# Side-chain swaps in a nanobody against a Shimia putative quinol monooxygenase

The target is a putative quinol monooxygenase from Shimia, and the sequence shown may be just one domain of it. The binder is a 112-residue nanobody.

Target sequence: MPVFVVVAEVEAGDGHEETMAAELDVLAKASRAEAGCVQYSLCEEEGAIGTWLIYEVWQSEMHWRQHLETDVFRAFKFDVLPNIGRLSARKFRLVR

Starting nanobody: EVQLVESGGGLVQAGGSLRLSCVASGIISGLDDVAWYRQPPGNERDWVATIDDDMIFYADSVKGRFTVSRDNAKNTLYLQMNSLEPEDTATYYCWDQSNNIWGQGTLVTVSS

Predicted starting complex, target first:
Amino acid sequence: MPVFVVVAEVEAGDGHEETMAAELDVLAKASRAEAGCVQYSLCEEEGAIGTWLIYEVWQSEMHWRQHLETDVFRAFKFDVLPNIGRLSARKFRLVR
Amino acid sequence: EVQLVESGGGLVQAGGSLRLSCVASGIISGLDDVAWYRQPPGNERDWVATIDDDMIFYADSVKGRFTVSRDNAKNTLYLQMNSLEPEDTATYYCWDQSNNIWGQGTLVTVSS
């Protein structure tokens, strides 16, 4: 089956950069341990303080949708994120 | 510029129902990743429900009682609240996550 790729961009609000970094570290560590997670790479953007890219590879879209239902993701997305920043995600199909 | 305006709040007896509306004005991302939050008096803001693309999520405390929906033709997000309890008393806000824009809020008071 073709893998499911997600590219997420995360931006911290002013003054929340350190808090966002800590929250993203927790999220990334938990996400890498999830079933179907092939790759979960957290990157800081060069020259843009408080901006991150997350490169995610999942065995299937279903695995990614299950990731969205985890306690750690729900806490980050619904409880933490609105206080300290924003997130956008784009979904991709591997074509090679 | 996106602006969000909530309406539909008011005083209701426990067990009653209300429907909240959140009207978005302006152009950009639309209502693809939008949510309802609420702030009870003297407490922190709590998540209620989210529509993210084709996915809908509810806080455990409201699941089965509240229904979130949207009407893209009217750029409006709705929250149908049934079986209201005094603990649902709060100012309700809509949030557009993509633009990080919050509405001004609408007060819901549920009396026993």
């Amino acid at each position: 089956m073709p893998v499911f790729v997600v590219v997420a961009e995360v931006e911290a609000g002013d003054g929340h950069e350190e808090t966002m970094a800590a929250e993203l570290d927790v999220l990334a560590k938990a996400s890498r341990a999830e079933a179907g997670c092939v790759q979960y790479s957290l990157c800081e953007e060069e020259g843009a303080i408080g901006t991150w890219l997350i490169y995610e590879v999942w065995q299937s879209e279903m695995h990614w949708r299950q990731h969205l239902e985890t306690d750690v993701f729900r806490a980050f997305k619904f409880d933490v994120l609105p206080n300290i920043g924003r997130l956008s995600a784009r979904k991709f199909r591997l074509v090679r | 510029e996106v602006q969000l305006v909530e309406s539909g709040g008011g005083l209701v007896q426990a067990g009653g129902s209300l429907r909240l509306s959140c009207v978005a004005s302006g152009i950009i991302s639309g209502l693809d990743d939008v949510a309802w939050y609420r702030q009870p008096p003297g407490n922190e803001r709590d998540w209620v429900a989210t529509i993210d693309d084709d996915m809908i999520f509810y806080a455990d405390s409201v699941k089965g009682r509240f229904t979130v929906s949207r009407d893209n033709a009217k750029n409006t997000l709705y929250l149908q609240m049934n079986s209201l309890e005094p603990e649902d008393t709060a100012t309700y806000y809509c949030w557009d996550q993509s633009n990080n824009i919050w509405g001004q809020g609408t007060l819901v008071t549920v009396s026993s």

Numbering is sequential along each chain, with no antibody scheme applied. The site on the target combines a helical surface, including Trp64, Arg65, Leu68, Glu69, Lys77, Phe78 and Pro82, with strand residues such as Arg86, Leu87 and Lys91. The nanobody meets it with all three CDR loops and part of its framework.

All structures and outcomes here come from computer prediction, and none from an experiment. Each mutant is built on the best design so far, called the template, and compared with it.

## 1. Asp53 to Gly

The binder's Asp53, in CDR2, forms a salt bridge with the target's Lys91. With Gly in its place, predicted binding is essentially unchanged, and the template stays. Gly has no side chain and keeps no lasting contact with the target, so this bridge appears to contribute little.

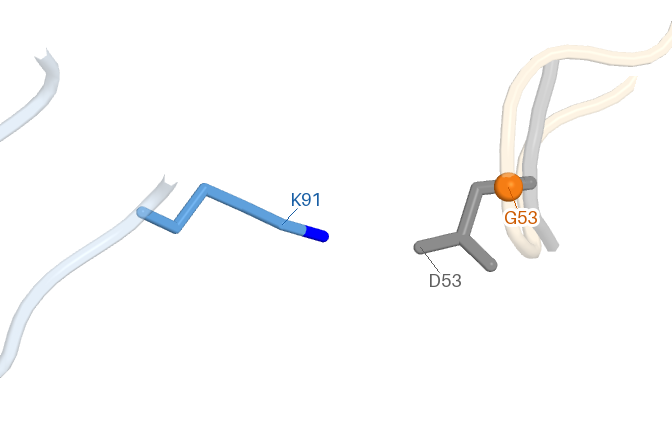
Asp53 to Gly beside the target's Lys91, with the old side chain in gray, the new residue in orange and the target in blue. Throughout, dashed lines are the polar contacts of just the one model drawn; some don't hold up in repeat predictions, and the text doesn't count them.

## 2. Met55 to Arg

The binder's Met55, also in CDR2, lies against the target's Trp64, Arg65 and Leu68. The Arg mutant is predicted to bind far worse and is dropped. Its position on the target is too uncertain to assign contacts. The likely trouble is that a positive charge replaces a flexible, nonpolar side chain in a largely hydrophobic patch, right beside the positive Arg65.

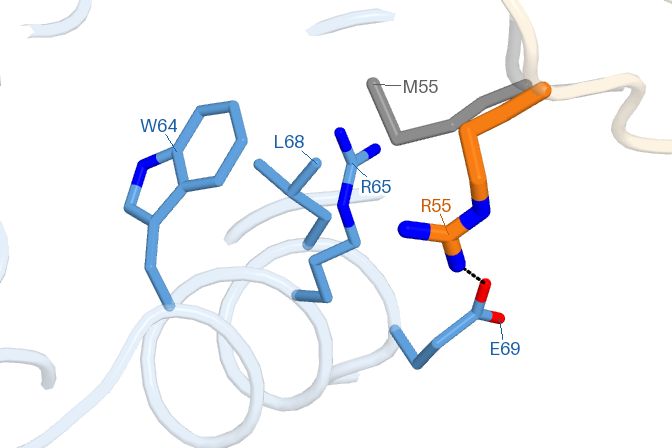
Met55 to Arg, with the target's Trp64, Arg65, Leu68 and Glu69.

## 3. Asp33 to Gln and Phe57 to Ile

The binder's Asp33, in CDR1, pairs with the target's Lys77, while Phe57, in CDR2, rests on the target's Leu68, Glu69 and Phe78. Swapping them to Gln and Ile sharply reduces predicted binding, and neither is kept. No reliable binding geometry emerges. Losing the charge, losing the aromatic ring, or both could be responsible.

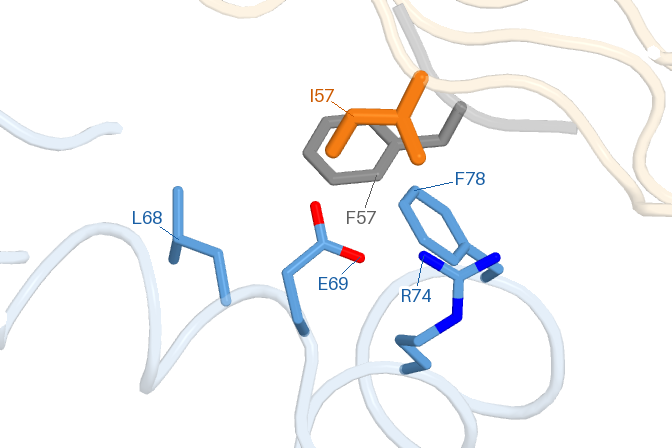
Phe57 to Ile, with the target's Leu68, Glu69, Arg74 and Phe78.

## 4. Phe57 to Tyr

Here the binder's Phe57 changes alone, adding a hydroxyl to the ring that touches the target's Leu68, Glu69 and Phe78. The swap is predicted to be strongly deleterious and is discarded.

Of those partners, Tyr57 retains only Phe78. The binder's Met55 also loses its whole patch, although Asp52 gains some packing against the target's Lys77. The hydroxyl may fit poorly at the tip of the ring and displace the neighboring part of CDR2.

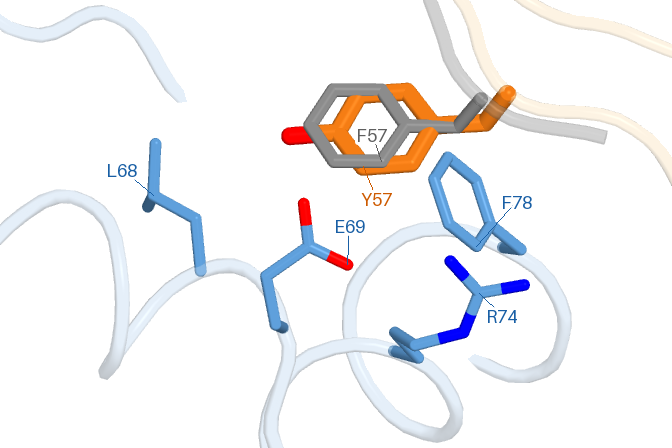
Phe57 to Tyr, with the target's Leu68, Glu69, Arg74 and Phe78.

## 5. Asp33 to Tyr

This mutant puts Tyr in place of the binder's Asp33, a salt-bridge partner of the target's Lys77. Predicted binding is reduced, so Asp stays. The ring finds no consistent contact to replace the bridge, which suggests that this position benefits from a negative charge facing the lysine.

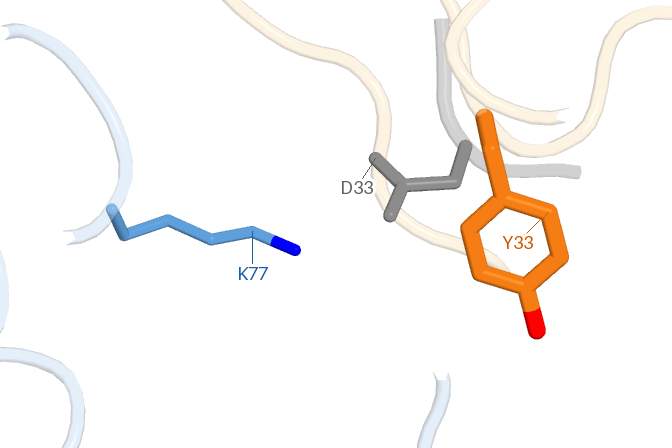
Asp33 to Tyr, with the target's Lys77.

## 6. Asp54 to Tyr

The binder's Asp54, in CDR2, makes a salt bridge with the target's Arg65. The Tyr mutant is predicted to bind much worse and is set aside. Tyr54 does not settle against any target residue. Loss of the charge pair is a plausible cause, though the ring's bulk could also matter.

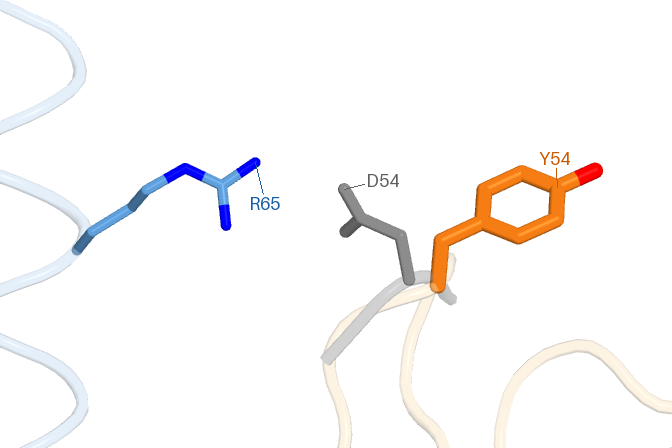
Asp54 to Tyr, with the target's Arg65.

## 7. Ser98 to Tyr

In CDR3, the binder's Ser98 hydrogen-bonds through its backbone to the target's Arg86. The swap to Tyr is predicted to be neutral, and the template keeps Ser. Tyr98 makes the same bond and adds nothing else. A main-chain contact can survive a large change of side chain, which probably explains the tolerance.

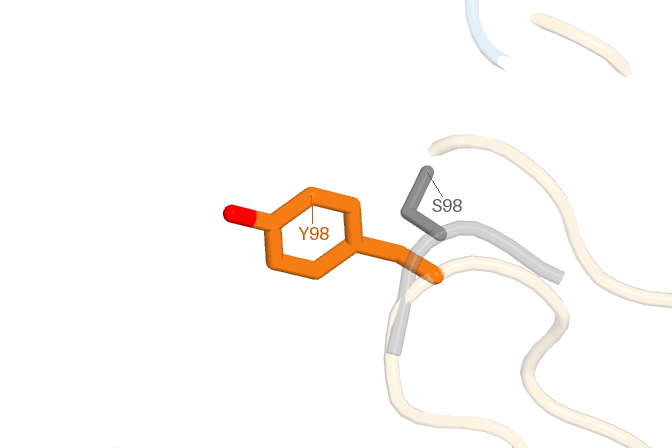
Ser98 to Tyr, with no target residue near enough to be drawn.

## 8. Asp54 to Gln

Gln offers a polar but uncharged replacement for the binder's Asp54, which pairs with the target's Arg65. Predicted binding is greatly reduced, and Asp is retained.

Gln54 holds no stable contact. A close approach of like charges, between the binder's Lys63 and the target's Arg74, also disappears, but any relief is evidently insufficient. Since a modest amide fares as poorly as Tyr, the missing charge seems a better explanation than bulk.

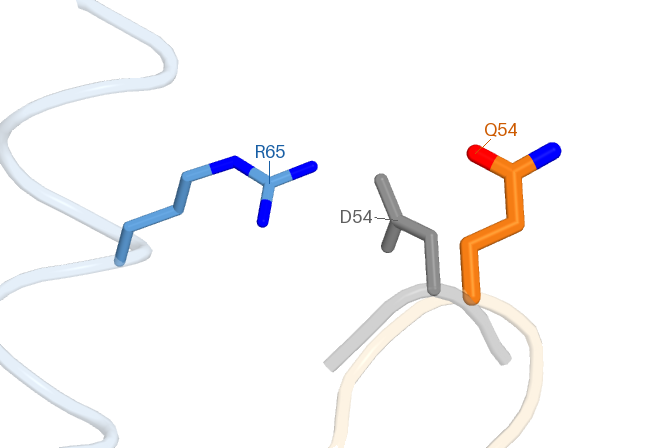
Asp54 to Gln, with the target's Arg65.

## 9. Thr50 to Asp

The binder's Thr50, in CDR2, sits against the target's Phe78. An Asp here is predicted to be highly deleterious and is not adopted. The mutant cannot be placed on the target with confidence. Burying a carboxylate against an aromatic ring is probably costly, even with the target's Lys77 nearby.

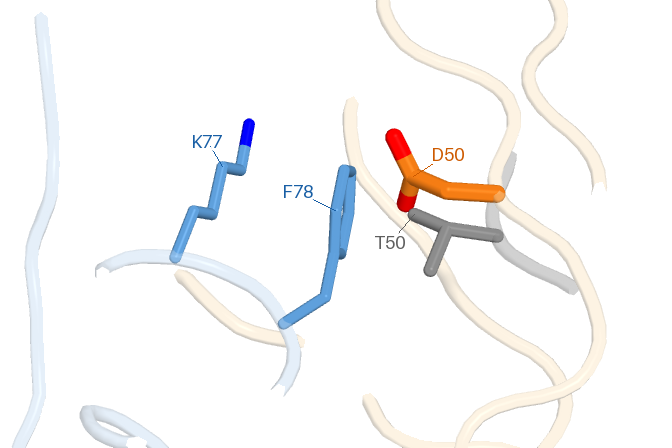
Thr50 to Asp, with the target's Lys77 and Phe78.

## 10. Phe57 to Trp

This swap enlarges the binder's Phe57, which contacts the target's Leu68, Glu69 and Phe78, to Trp. The mutant is predicted to bind better and becomes the template.

Trp57 packs against the target's Leu68, Lys77 and Phe78, and shows hydrogen bonds to Glu69 and the backbone of Leu68. The binder's Met55 gives up only its contact with Arg65. The indole seems to suit this spot because it combines a broad nonpolar face with a hydrogen-bond donor on the ring's edge, whereas Tyr carries its polar group at the tip.

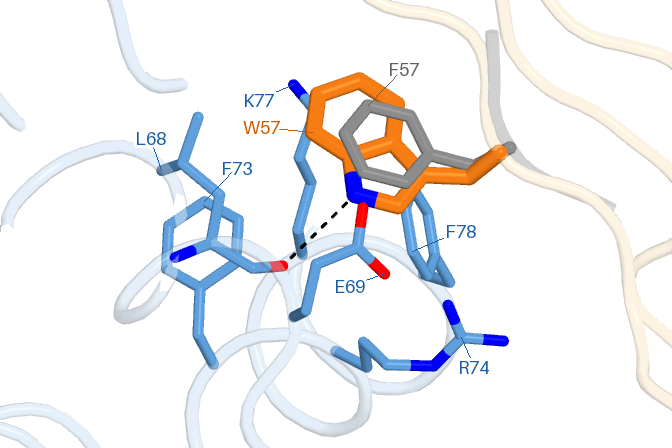
Phe57 to Trp, with the target's Leu68, Glu69, Phe73, Arg74, Lys77 and Phe78.

## 11. Asp54 to Ile

On the Trp57 template, hydrophobic Ile replaces the binder's Asp54, the partner of the target's Arg65. Predicted binding is reduced by a wide margin, and the swap is rejected.

Ile54 does pack against the target's Trp64. However, the binder's Met55 loses Trp64 and Leu68, and its Asp53 loses Lys91. The loop appears to shift without the bridge to Arg65, and the new hydrophobic contact does not compensate.

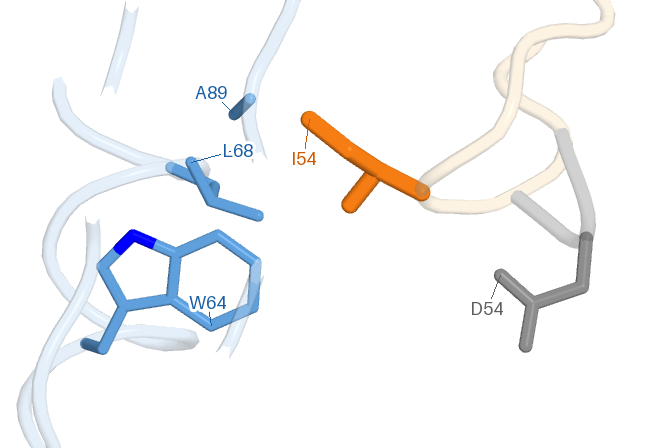
Asp54 to Ile, with the old binder laid onto the new pose and the target's Trp64, Leu68 and Ala89 drawn.

## 12. Asp52 to Leu

The binder's Asp52, in CDR2, both packs against the target's Lys77 and forms a salt bridge with it. With Leu, predicted binding is improved, and this mutant takes over as the template.

Leu52 only grazes the target's Leu68 and Lys77. Elsewhere, the binder's Met55 regains Arg65, Trp57 packs on Glu69 and Trp95 reaches Leu81. Its Arg45 loses a hydrogen bond to Asn83, Trp47 leaves Arg74, and Trp57 loses its bond to the Leu68 backbone.

These mixed changes do not clearly explain the gain. Perhaps Asp33 already satisfies the target's Lys77, making a second carboxylate near Leu68 more costly than useful.

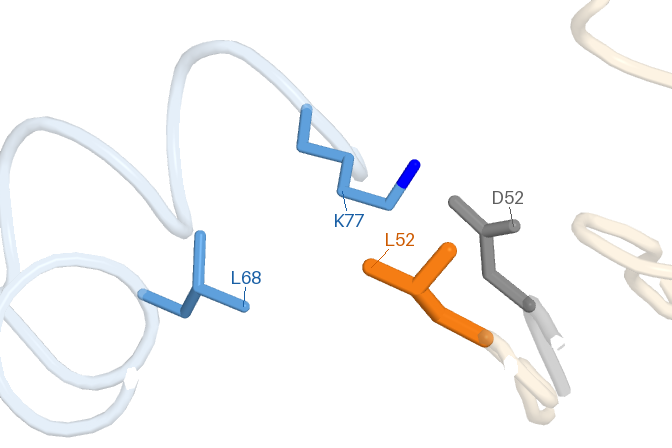
Asp52 to Leu, with the target's Leu68 and Lys77.

## 13. Asn99 to Trp

The binder's Asn99, in CDR3, makes only glancing contact with the target's Arg86. The Trp mutant is predicted to bind far worse, so Asn remains.

Trp99 gains no dependable contact, while the binder's Trp95 loses Leu81 and its Gln97 loses a hydrogen bond to the backbone of Leu87. Position 99 may therefore matter for the shape of CDR3 despite contributing little direct contact.

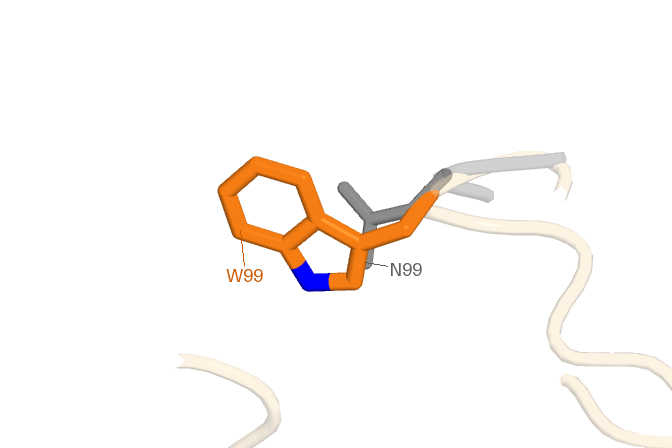
Asn99 to Trp, with the old binder laid onto the new pose and no target residue close enough to show.

## 14. Asp54 to Tyr with Leu52 and Trp57 in place

The binder's Asp54 still pairs with the target's Arg65, and Tyr now replaces it on the updated template. The swap is predicted to be deleterious, though less severely than before, and is not carried forward.

This time Tyr54 packs against the target's Arg65 and hydrogen-bonds to both Arg65 and Glu61. Those contacts may soften the loss, but they seem a poor substitute for the salt bridge.

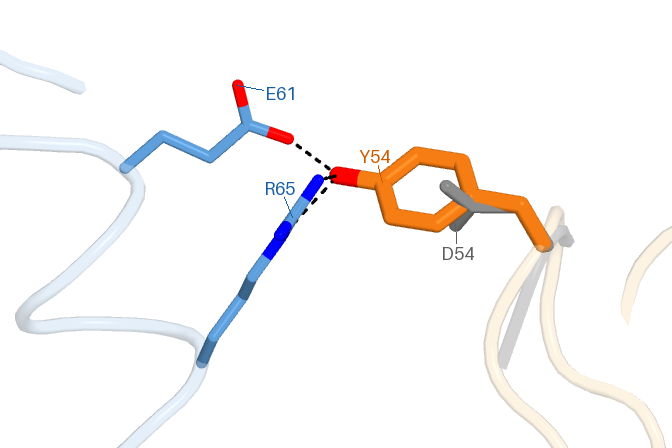
Asp54 to Tyr, with the target's Glu61 and Arg65.

## 15. Gln97 to Thr and Asn100 to Gly

Both swaps lie in CDR3. The binder's Gln97 hydrogen-bonds to the target's Lys77 and the backbone of Leu87, and its Asn100 rests against the target's Arg86. The double mutant is predicted to bind better, and both swaps enter the template.

Thr97 packs on the target's Leu87, and the two now share a backbone-to-backbone hydrogen bond. Gly100 only brushes Arg86, and the binder's Trp95 loses Leu81. Shorter side chains may let the loop lie closer to the target strand, with Thr favoring an extended backbone and Gly adding flexibility. Neither swap is tested alone, so the credit belongs to the pair.

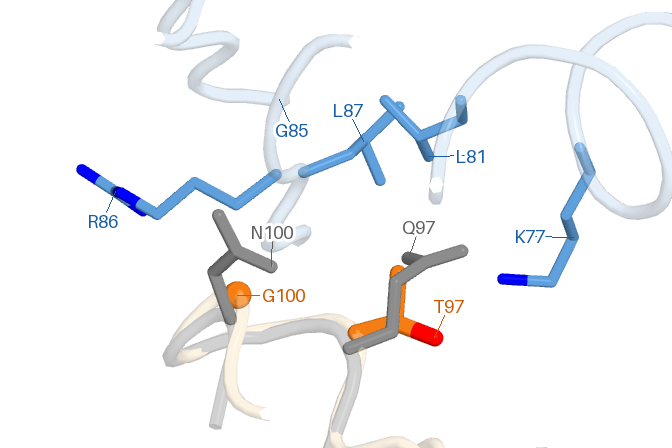
Gln97 to Thr and Asn100 to Gly, with the target's Lys77, Leu81, Gly85, Arg86 and Leu87.

## 16. Trp57 to Tyr and Thr97 to Leu

The binder's Trp57 covers the target's Leu68, Glu69 and Phe78 and hydrogen-bonds to Glu69, while its Thr97 lies against Leu87, backbone bonded to backbone. With Tyr and Leu in their places, predicted binding is steeply reduced, and the template stands.

The modelled arrangement is too doubtful to read contacts from. Tyr57 is a suspect, given its earlier result, but the effect of Leu97 cannot be separated out.

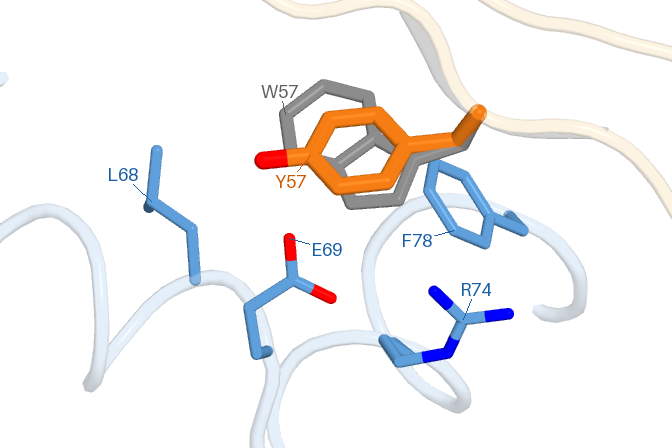
Trp57 to Tyr, with the mutant laid onto the earlier design's pose and the target's Leu68, Glu69, Arg74 and Phe78 drawn.

## 17. Thr97 to Trp and Ser98 to Tyr

This mutant places two aromatics in CDR3, where the binder's Thr97 meets the target's Leu87 and the backbone of Ser98 bonds to Arg86. The pair is predicted to be strongly deleterious and is dropped.

No trustworthy complex is obtained. Tyr98 alone was neutral on the starting design, so crowding by Trp97 is the likelier cause, although Tyr98 could behave differently in the altered loop.

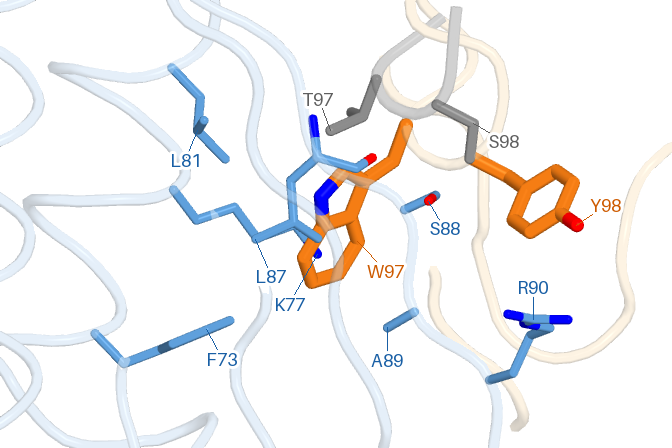
Thr97 to Trp and Ser98 to Tyr, with the target's Phe73, Lys77, Leu81, Leu87, Ser88, Ala89 and Arg90.

## 18. Asp53 to Glu

Glu lengthens the binder's Asp53, which pairs with the target's Lys91, by one carbon. Predicted binding is about unchanged, and the template keeps Asp. Glu53 preserves the salt bridge. Together with the Gly result, this suggests that neither reach nor charge matters much here.

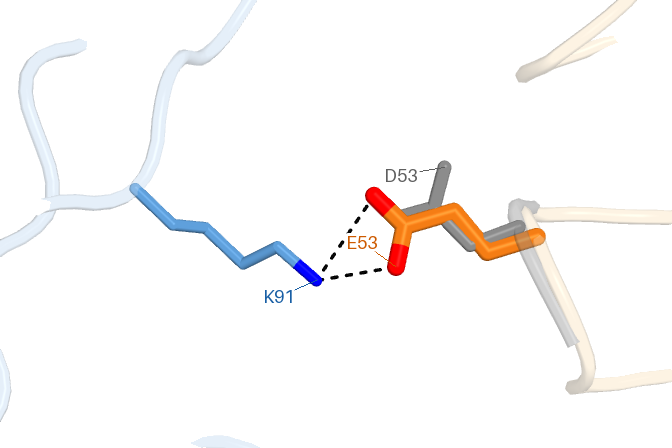
Asp53 to Glu, with the target's Lys91.

## The best design and what the target favors

The best design is mutant 15, which carries Asp52 to Leu, Phe57 to Trp, Gln97 to Thr and Asn100 to Gly. It is predicted to bind far better than the starting nanobody, and its interface is modelled with confidence.

Final nanobody: EVQLVESGGGLVQAGGSLRLSCVASGIISGLDDVAWYRQPPGNERDWVATILDDMIWYADSVKGRFTVSRDNAKNTLYLQMNSLEPEDTATYYCWDTSNGIWGQGTLVTVSS

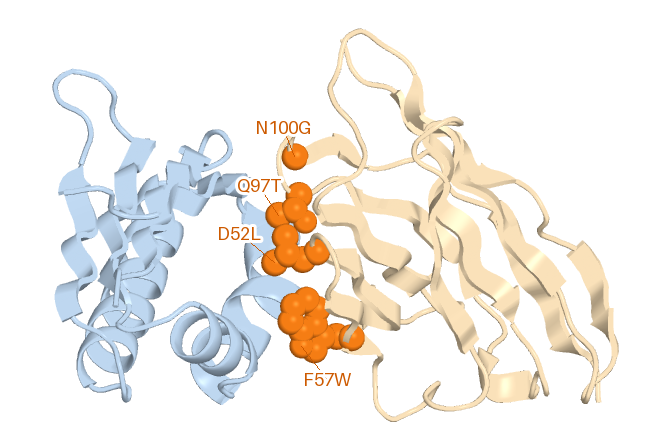
The whole final complex, with the target in pale blue, the binder in pale orange and the side chains that differ from the start as orange spheres.

The predictions favor a largely nonpolar core against the target's helical surface. The binder's Trp57, the best residue tried at that position, covers Leu68 and Phe78 and hydrogen-bonds to Glu69. Met55 lies on Trp64, Arg65 and Leu68, and Thr50 meets Phe78. In the model, the binder's Tyr37, Trp47, Trp95 and Trp102 complete the packing around Phe78 and Pro82, though none of them is varied.

Acidic side chains are favored selectively. The binder's Asp54, facing the target's Arg65, outperforms every replacement tried, and Asp33, facing Lys77, is preferred to Tyr. The bridge from position 53 to Lys91 appears optional, and position 52 does better with Leu than with Asp.

Along the target's Arg86 and Leu87, the predictions favor a CDR3 that makes backbone hydrogen bonds, with the compact Thr97 and Gly100 taken together. They argue against Arg at binder position 55, Asp at 50, Tyr at 57, the uncharged replacements at 54, Trp at 99 and probably bulky side chains at 97.